The target is a Desulfovibrionaceae response regulator with a CheY-like receiver domain and a winged-helix DNA-binding domain.

Target sequence used: MLRALIVDDDPINTRFLVEILTPYAICDTAGNGHAGLEAFRRALTVGPPYDLILLDVMMPGLDGHRALEGMRHLEHVQGVPSSDAAKVIMISALDDPRTMYRAFFQGQAMSFLPKPFSSETVLQELRKFDLIDSAQ

Starting minibinder: SKKKMKEKLKNMFDVLEEEAEKDIKKEKKELLEKAKKEGLSEEEVKKRMEEKKESRKKQMPDIVLNGVETLYNGDPEVQKILQEVIEERKKQ

The predicted pose of the binder on its target:
């Protein structure tokens, strides 16, 4: 069972993602970037750490790019090797290449999931990166 | 249309390369300032920045491929067009 953190300011999105992921993961949710970063920090220091982060880009206050930068910084100061770093899927309503660049090259995201998403697109992404079995 | 899709995919690559160039210029400026204080040669700075530029260039096709596959739900016509764009950019 994966341990997943879902960070999105829209509770419809978080509920939908939890329903999709529940067969495969124990899910925590956060309604904003600050709460997501704090949950990540607690899991990293107290344990167990998250395996998977689903992180919305567009959030008021601390946006998803900034939250991810904070998460990577926490991993760095805790000495987490890149092989053990949380796997991050960024979620955005935009197919903007600048958002892709920032997520992949500055934030070290594993993947990018554009909105609108469905259960099929979410599960396809998890299978592509071997987080769940292909038949499920 | 097929022609509009190809132009959109080319634009994705152009934007990613533009962002990489901006990022590399910023990192080079910061690294040169650090090298002045720590005695790192300009040749070492140039080598490090060229390695970083090359690494990003190698990664960009896979990043675009993965994103486009998700955006267009694996549409084989879109994937065919994307492969054409990737091959054309390699010949440059």
């Amino acid at each position: 069972m994966l341990r997943a953190l879902i960070v999105d300011d829209d509770p419809i999105n978080t509920r939908f993602l939890v329903e999709i992921l529940t067969p495969y993961a124990i899910c925590d949710t956060a309604g904003n970037g600050h709460a997501g970063l704090e949950a990540f920090r607690r899991a990293l220091t107290v344990g167990p750490p998250y395996d998977l982060i689903l992180l919305d880009v567009m959030m008021p206050g601390l946006d998803g790019h900034r939250a991810l930068e904070g998460m990577r910084h926490l991993e760095h100061v805790q000495g987490v090797p890149s092989s053990d770093a949380a796997k991050v899927i960024m979620i955005s309503a935009l197919d903007d290449p600048r958002t892709m660049y920032r997520a992949f090259f500055q934030g070290q995201a594993m993947s990018f999931l554009p909105k609108p998403f469905s259960s099929e697109t979410v599960l396809q992404e998890l299978r592509k990166f071997d987080l769940i079995d292909s038949a499920q | 249309s097929k022609k509009k899709m190809k132009e959109k995919l080319k634009n994705m690559f152009d934007v990613l390369e533009e962002e990489a160039e901006k990022d590399i210029k910023k990192e080079k400026k910061e690294l040169l300032e650090k090298a002045k204080k720590e005695g790192l040669s300009e040749e070492e700075v140039k080598k490090r920045m060229e390695e970083k530029k090359e690494s990003r260039k190698k990664q960009m096709p896979d990043i675009v491929l993965n994103g486009v596959e998700t955006l267009y739900n694996g549409d084989p016509e879109v994937q065919k067009i994307l492969q054409e764009v990737i091959e054309e950019r390699k010949k440059q």

The structures and binding effects described here may be plausible, but all are computed predictions, not measurements.

## Mutant 1

Ala20, in the binder's first helix, rests against target Tyr101, while Leu71, in its second, touches target Asp95 and Pro114. What do Ala20Phe and Leu71Asn do?

Prediction: The modelled interaction gets weaker, and no reliable pose emerges. Crowding at 20 or lost nonpolar contact at 71 could be responsible. The starting design remains the baseline, which each mutant is built on and compared with until a better one replaces it.

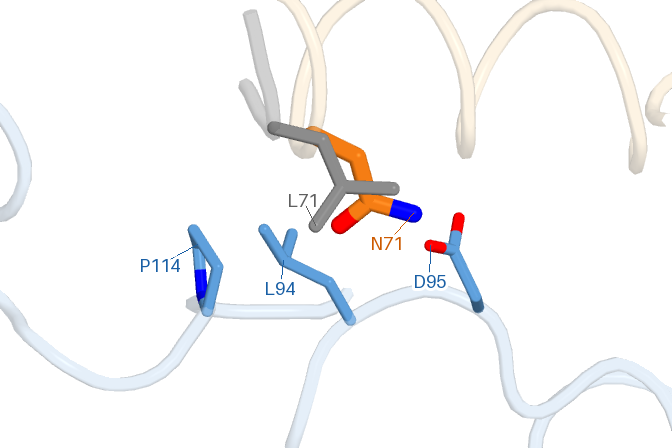
Leu71Asn is shown near target Leu94, Asp95 and Pro114, with the old side chain gray, the new one orange and target residues blue. Here and below, any dashes link polar atoms that lie close in one sampled model; some don't hold up in repeat predictions, and the text doesn't count them.

## Mutant 2

Binder Leu16 lies against target Pro97 and Tyr101, and binder Asn66 grazes target Lys128. How do Leu16Phe and Asn66Val fare?

Prediction: The modelled interaction is about the same, so neither swap is kept. Phe16 adds target Met100 and Phe105 to its partners, Val66 meets target Phe104, and binder Asp23 hydrogen-bonds to target Gln106. The contacts do not explain why nothing is gained.

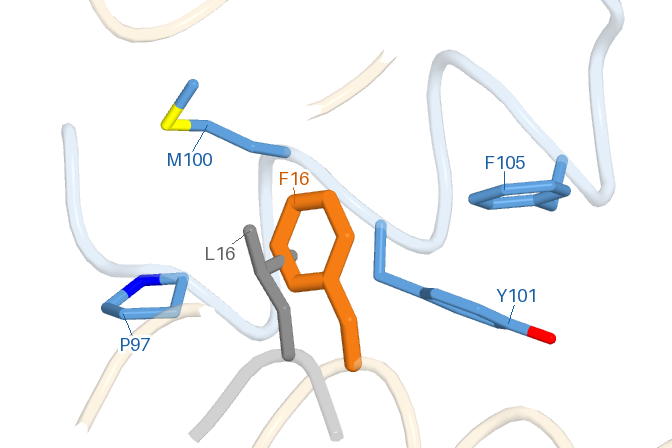
Leu16Phe appears with target Pro97, Met100, Tyr101 and Phe105.

## Mutant 3

Binder Val15 touches target Pro97 and Arg98, and binder Gln59 leans on target Phe105. What follows from Val15Tyr and Gln59Phe?

Prediction: The pair weakens the modelled interaction. The binder's placement becomes uncertain, perhaps because one or both rings need more room than these sites offer.

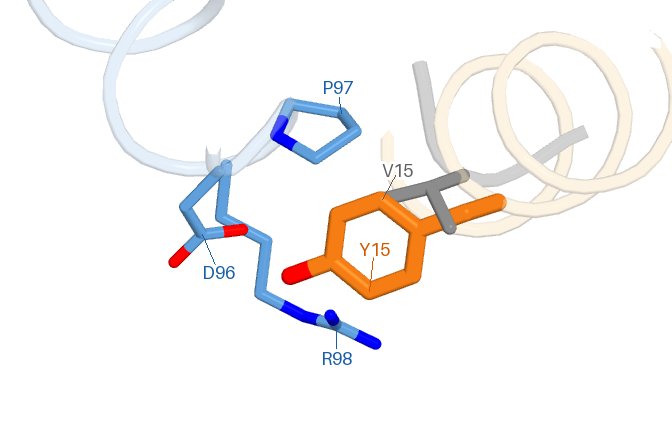
Val15Tyr is overlaid on the baseline pose beside target Asp96, Pro97 and Arg98.

## Mutant 4

What if Val15Leu alone alters that same contact with target Pro97 and Arg98?

Prediction: The modelled interaction is again weaker, with no dependable pose. Leucine is still nonpolar but reaches farther, so this site probably prefers a compact side chain, which also fits the tyrosine result.

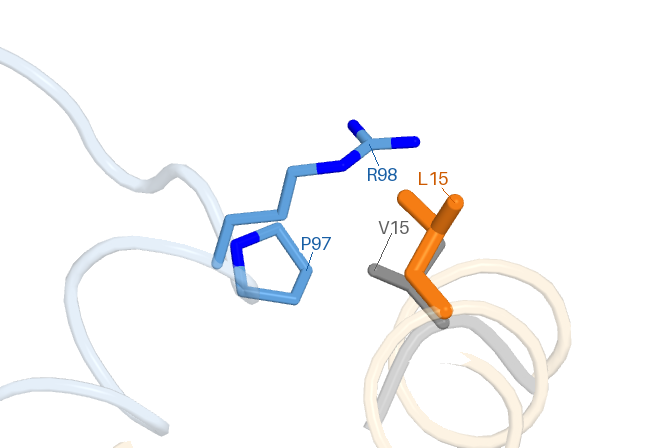
Val15Leu is drawn with target Pro97 and Arg98.

## Mutant 5

Binder Asp23 touches and hydrogen-bonds to target Tyr101, while binder Gln59 contacts target Phe105. What happens with Asp23Ile and Gln59Ile?

Prediction: A weaker modelled interaction results, and the new contacts cannot be assigned. Isoleucine's side chain cannot hydrogen-bond, which may matter at 23, although either swap could contribute.

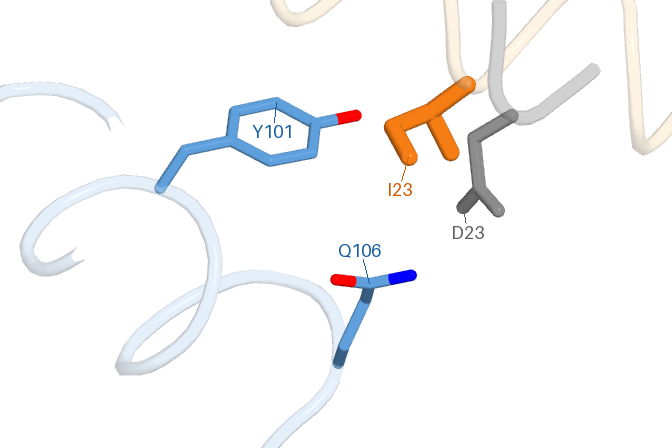
Asp23Ile is shown beside target Tyr101 and Gln106.

## Mutant 6

Binder Leu16 covers target Pro97 and Tyr101, and binder Ile63 sits against target Met100, Phe104 and Phe105. How do Leu16Lys and Ile63Arg compare?

Prediction: The modelled interaction weakens, leaving no clear binding arrangement. Both swaps bring positive charge to a largely nonpolar surface, where shedding water is probably costly.

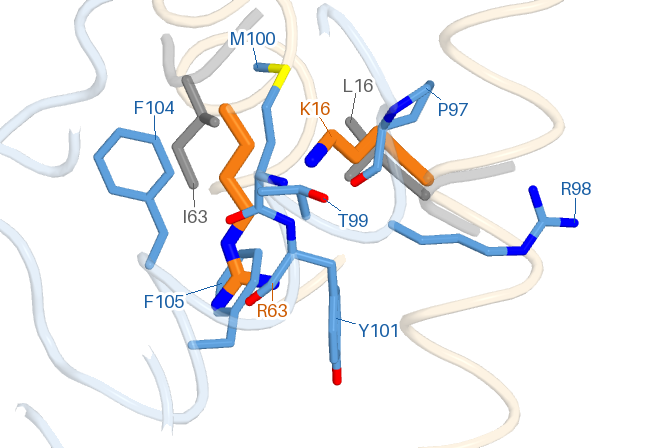
Leu16Lys and Ile63Arg are laid onto the baseline pose near target Pro97, Met100, Tyr101, Phe104 and Phe105.

## Mutant 7

Target Tyr101 touches binder Ala20 and hydrogen-bonds with binder Arg56, which also lies against target Phe105. What comes of Ala20Pro and Arg56Phe?

Prediction: Together they give a weaker modelled interaction and an unsettled pose. Proline may distort the first helix, and phenylalanine cannot supply arginine's hydrogen bond.

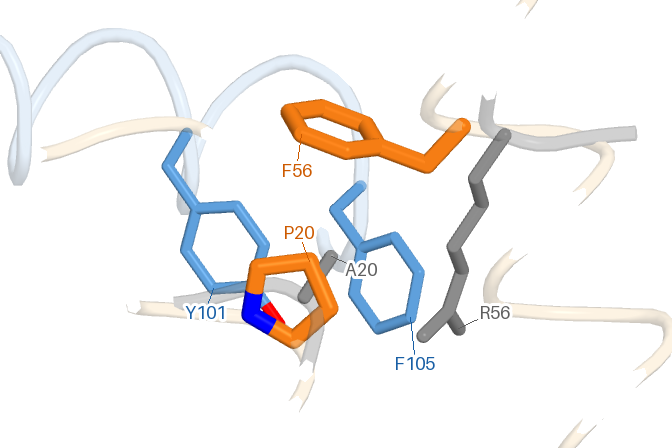
Arg56Phe and Ala20Pro appear with target Tyr101 and Phe105.

## Mutant 8

Binder Asp23 hydrogen-bonds to target Tyr101, whereas binder Asn66 only brushes target Lys128. What is the effect of Asp23Phe and Asn66Trp?

Prediction: The modelled interaction comes out weaker, without a trustworthy pose. Losing the hydrogen bond could explain this, as in mutant 5, but so could the bulk of either new side chain.

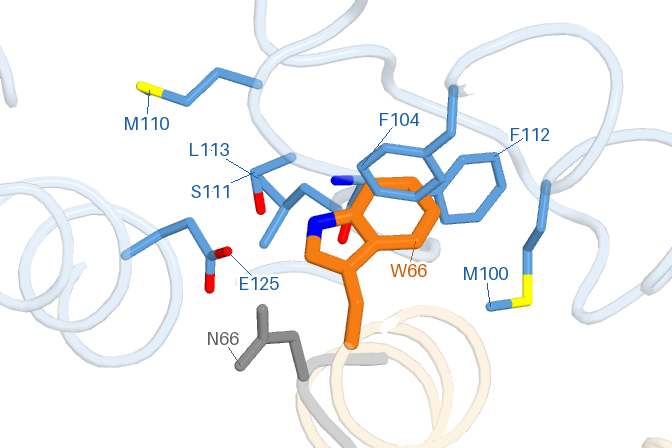
Asn66Trp is overlaid on the baseline pose near target Met100, Phe104, Ser111, Phe112 and Glu125.

## Mutant 9

Binder Arg56 and Gln59 both contact target Phe105, and Arg56 hydrogen-bonds to target Tyr101. Where do Arg56Asn and Gln59Asn lead?

Prediction: They make the modelled interaction weaker, and the binder cannot be placed with confidence. Asparagine keeps both positions polar but may be too short to reach the same partners.

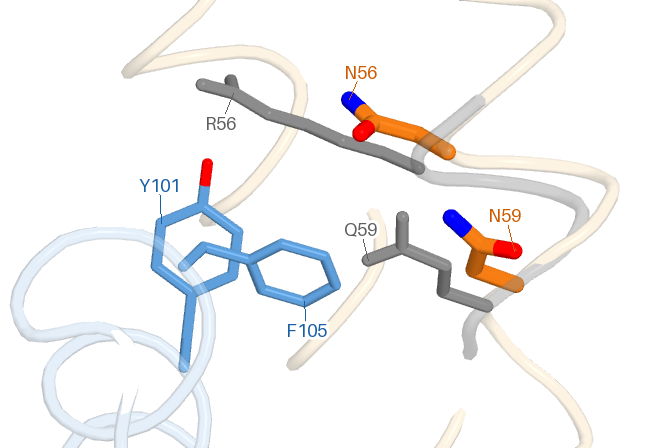
Arg56Asn and Gln59Asn are superimposed on the baseline pose by target Tyr101 and Phe105.

## Mutant 10

Binder Ala20 offers target Tyr101 a methyl group. What does Ala20Asn change?

Prediction: The modelled interaction gets much stronger, and this mutant becomes the baseline. Asn20 keeps the contact with Tyr101 and adds a hydrogen bond to it. Elsewhere, binder Met12 reaches target Met100, binder Asp23 hydrogen-bonds to target Gln106, and binder Arg56 bonds to the backbone of target Phe105. A small amide seems to suit the tyrosine and may help seat both helices.

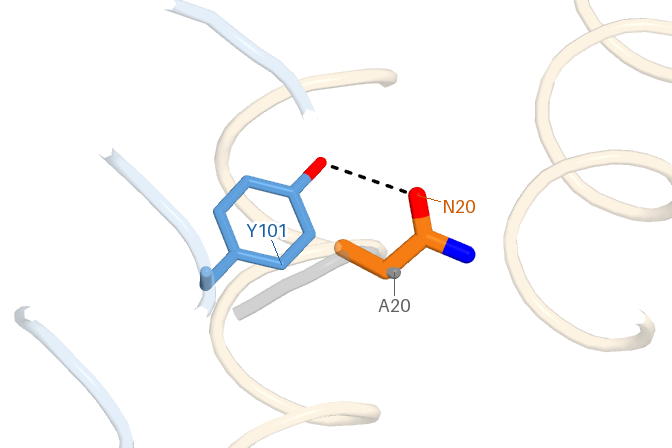
Ala20Asn is shown with target Tyr101.

## Mutant 11

Binder Ile63 now touches target Phe104 and Phe105, and binder Asn66 hydrogen-bonds to target Ser111, Glu125 and Lys128. How do Ile63Val and Asn66His perform?

Prediction: The modelled interaction turns weaker, so the baseline stands. Val63 adds target Met100, while His66 keeps those hydrogen bonds and presses against target Ser111, Lys128 and Phe129. These contacts leave the decline unexplained.

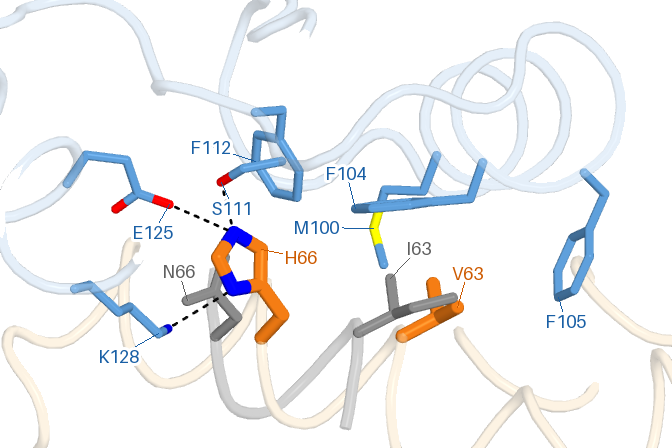
Asn66His and Ile63Val appear among target Met100, Phe104, Phe105, Ser111, Glu125 and Lys128.

## Mutant 12

Binder Ile63 meets target Phe104 and Phe105, and binder Leu71 rests on target Pro114. What about Ile63Val with Leu71Arg?

Prediction: This pair strengthens the modelled interaction, and both swaps join the baseline. Val63 again adds target Met100, and Arg71 forms a salt bridge with target Asp95. Binder Asn66 gains contact with target Phe104 and a hydrogen bond to the backbone of target Phe112, though binder Met12 loses target Met100 and binder Thr70 loses its bond to target Glu125. Since mutant 11 also carries Val63, the new charge pair is a plausible cause, but neither swap is tested alone.

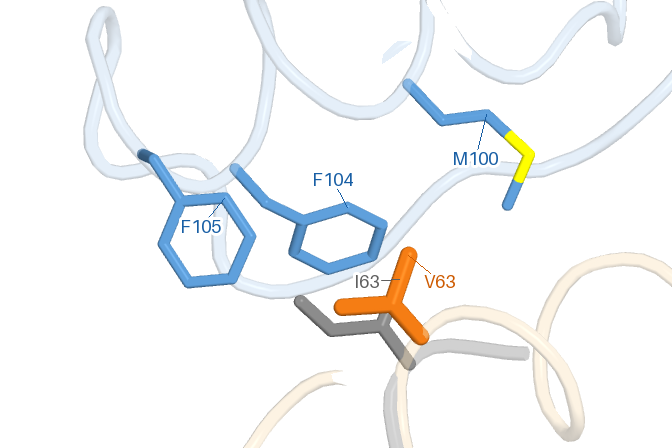
Ile63Val is drawn beside target Met100, Phe104 and Phe105.

## Mutant 13

Binder Met12 touches target Pro97, while Gly67, in the binder's second helix, scarcely reaches target Met100 and Pro114. What do Met12Phe and Gly67Tyr bring?

Prediction: The modelled interaction grows stronger, making this the new baseline. Phe12 contacts target Asp96, Pro97 and Met100, and Tyr67 lies against target Asp95 and Met100. Binder Asn66 also reaches Met100. The rings may fill spare space around this methionine, although their separate contributions are unknown. The gain comes despite binder Glu69 approaching target Glu125, another negative charge.

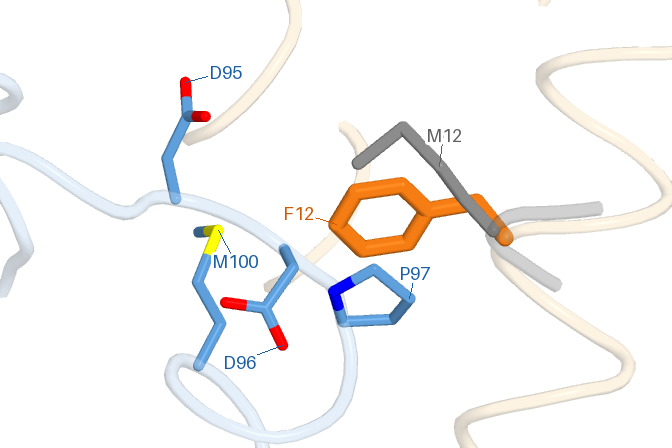
Met12Phe appears with target Asp95, Asp96, Pro97 and Met100.

## Mutant 14

Binder Asn20 touches and hydrogen-bonds to target Tyr101, and binder Gln59 meets target Phe105. How does the design respond to Asn20Trp and Gln59Tyr?

Prediction: Its modelled interaction becomes weaker. Both rings touch the same partners, but the hydrogen bond at 20 disappears. Binder Arg56 loses its bonds to target Tyr101 and the Phe105 backbone, and binder Asp23 no longer rests against target Gln106. Added bulk at either position probably disturbs this polar network.

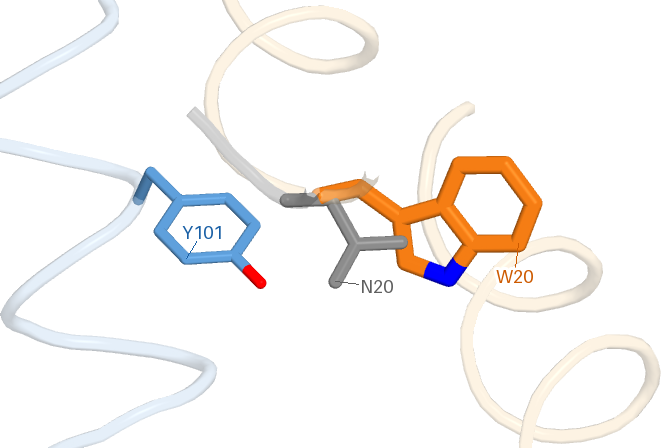
Asn20Trp is shown next to target Tyr101.

## Mutant 15

Binder Phe12 spans target Asp96, Pro97 and Met100. What does Phe12Pro do?

Prediction: The modelled interaction gets much weaker, and no convincing pose remains. Proline removes the aromatic surface and lacks the backbone NH used in helical hydrogen bonds, so both packing and helix shape may suffer.

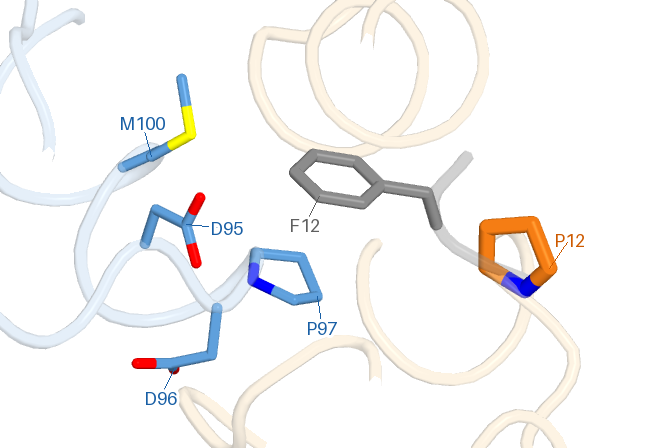
Phe12Pro is laid onto the baseline pose near target Asp95, Asp96, Pro97 and Met100.

## Mutant 16

Met49, in the binder's second helix, has no consistent contact with the target. Does Met49Leu matter?

Prediction: The modelled interaction is essentially unchanged, and the baseline keeps methionine. Leucine makes no lasting contact either, which likely explains why this conservative swap has little effect.

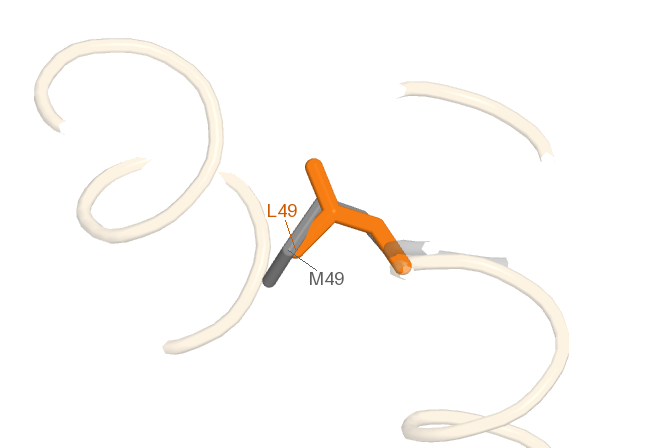
Met49Leu is shown with no target residue close enough to draw.

## Mutant 17

Binder Leu16 contacts target Pro97 and Tyr101, and binder Val63 meets target Met100, Phe104 and Phe105. What results from Leu16Val and Val63Trp?

Prediction: A much weaker modelled interaction follows. Val16 loses target Tyr101, while Trp63 adds target Phe112. Binder Met60 picks up target Tyr101 and binder Tyr67 gains target Phe112 and Pro114, but binder Phe12 loses target Asp96 and binder Asn66 loses target Met100 and Phe104. Shortening one side chain while enlarging the other may shift the helices into a poorer fit.

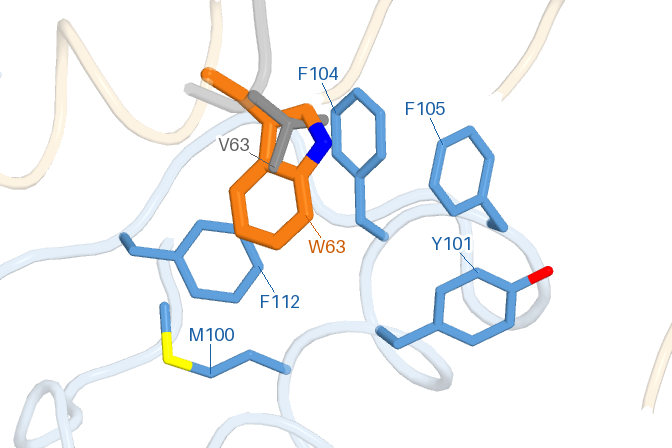
Val63Trp appears among target Met100, Tyr101, Phe104, Phe105 and Phe112.

## What this target wants

Mutant 13 is the best design of the series, with a much stronger modelled interaction than the start. It carries Met12Phe, Ala20Asn, Ile63Val, Gly67Tyr and Leu71Arg.

Final sequence: SKKKMKEKLKNFFDVLEEENEKDIKKEKKELLEKAKKEGLSEEEVKKRMEEKKESRKKQMPDVVLNYVETRYNGDPEVQKILQEVIEERKKQ

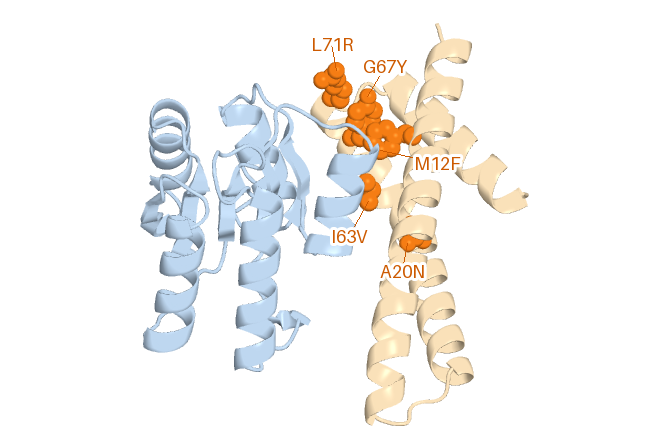
The whole final complex shows the target in pale blue, the binder in pale orange and side chains that differ from the start as orange spheres.

The predictions favor well-fitted nonpolar cover for the target helix bearing Pro97, Met100, Tyr101, Phe104 and Phe105. The binder supplies it through compact Val15 and Val63, longer Leu16 and Met60, and aromatic rings at 12 and 67, favored as a pair.

They also favor polar partners for target Tyr101. The clearest case is a small amide at binder position 20, accompanied by Asp23 and Arg56. Around this center, binder Asn66 hydrogen-bonds to target Ser111 and the Phe112 backbone. Salt bridges join binder Glu18 and Glu19 to target Arg98, binder Glu69 to target Lys128, and binder Arg71 to target Asp95.

On the binder, the predictions disfavor proline at 12 and larger side chains at 15. Paired swaps argue less firmly against positive charge at 16 and 63, valine at 16 with tryptophan at 63, large rings at 20, and replacing Asp23, Arg56 or Gln59. Extra contacts alone do not ensure a stronger modelled interaction.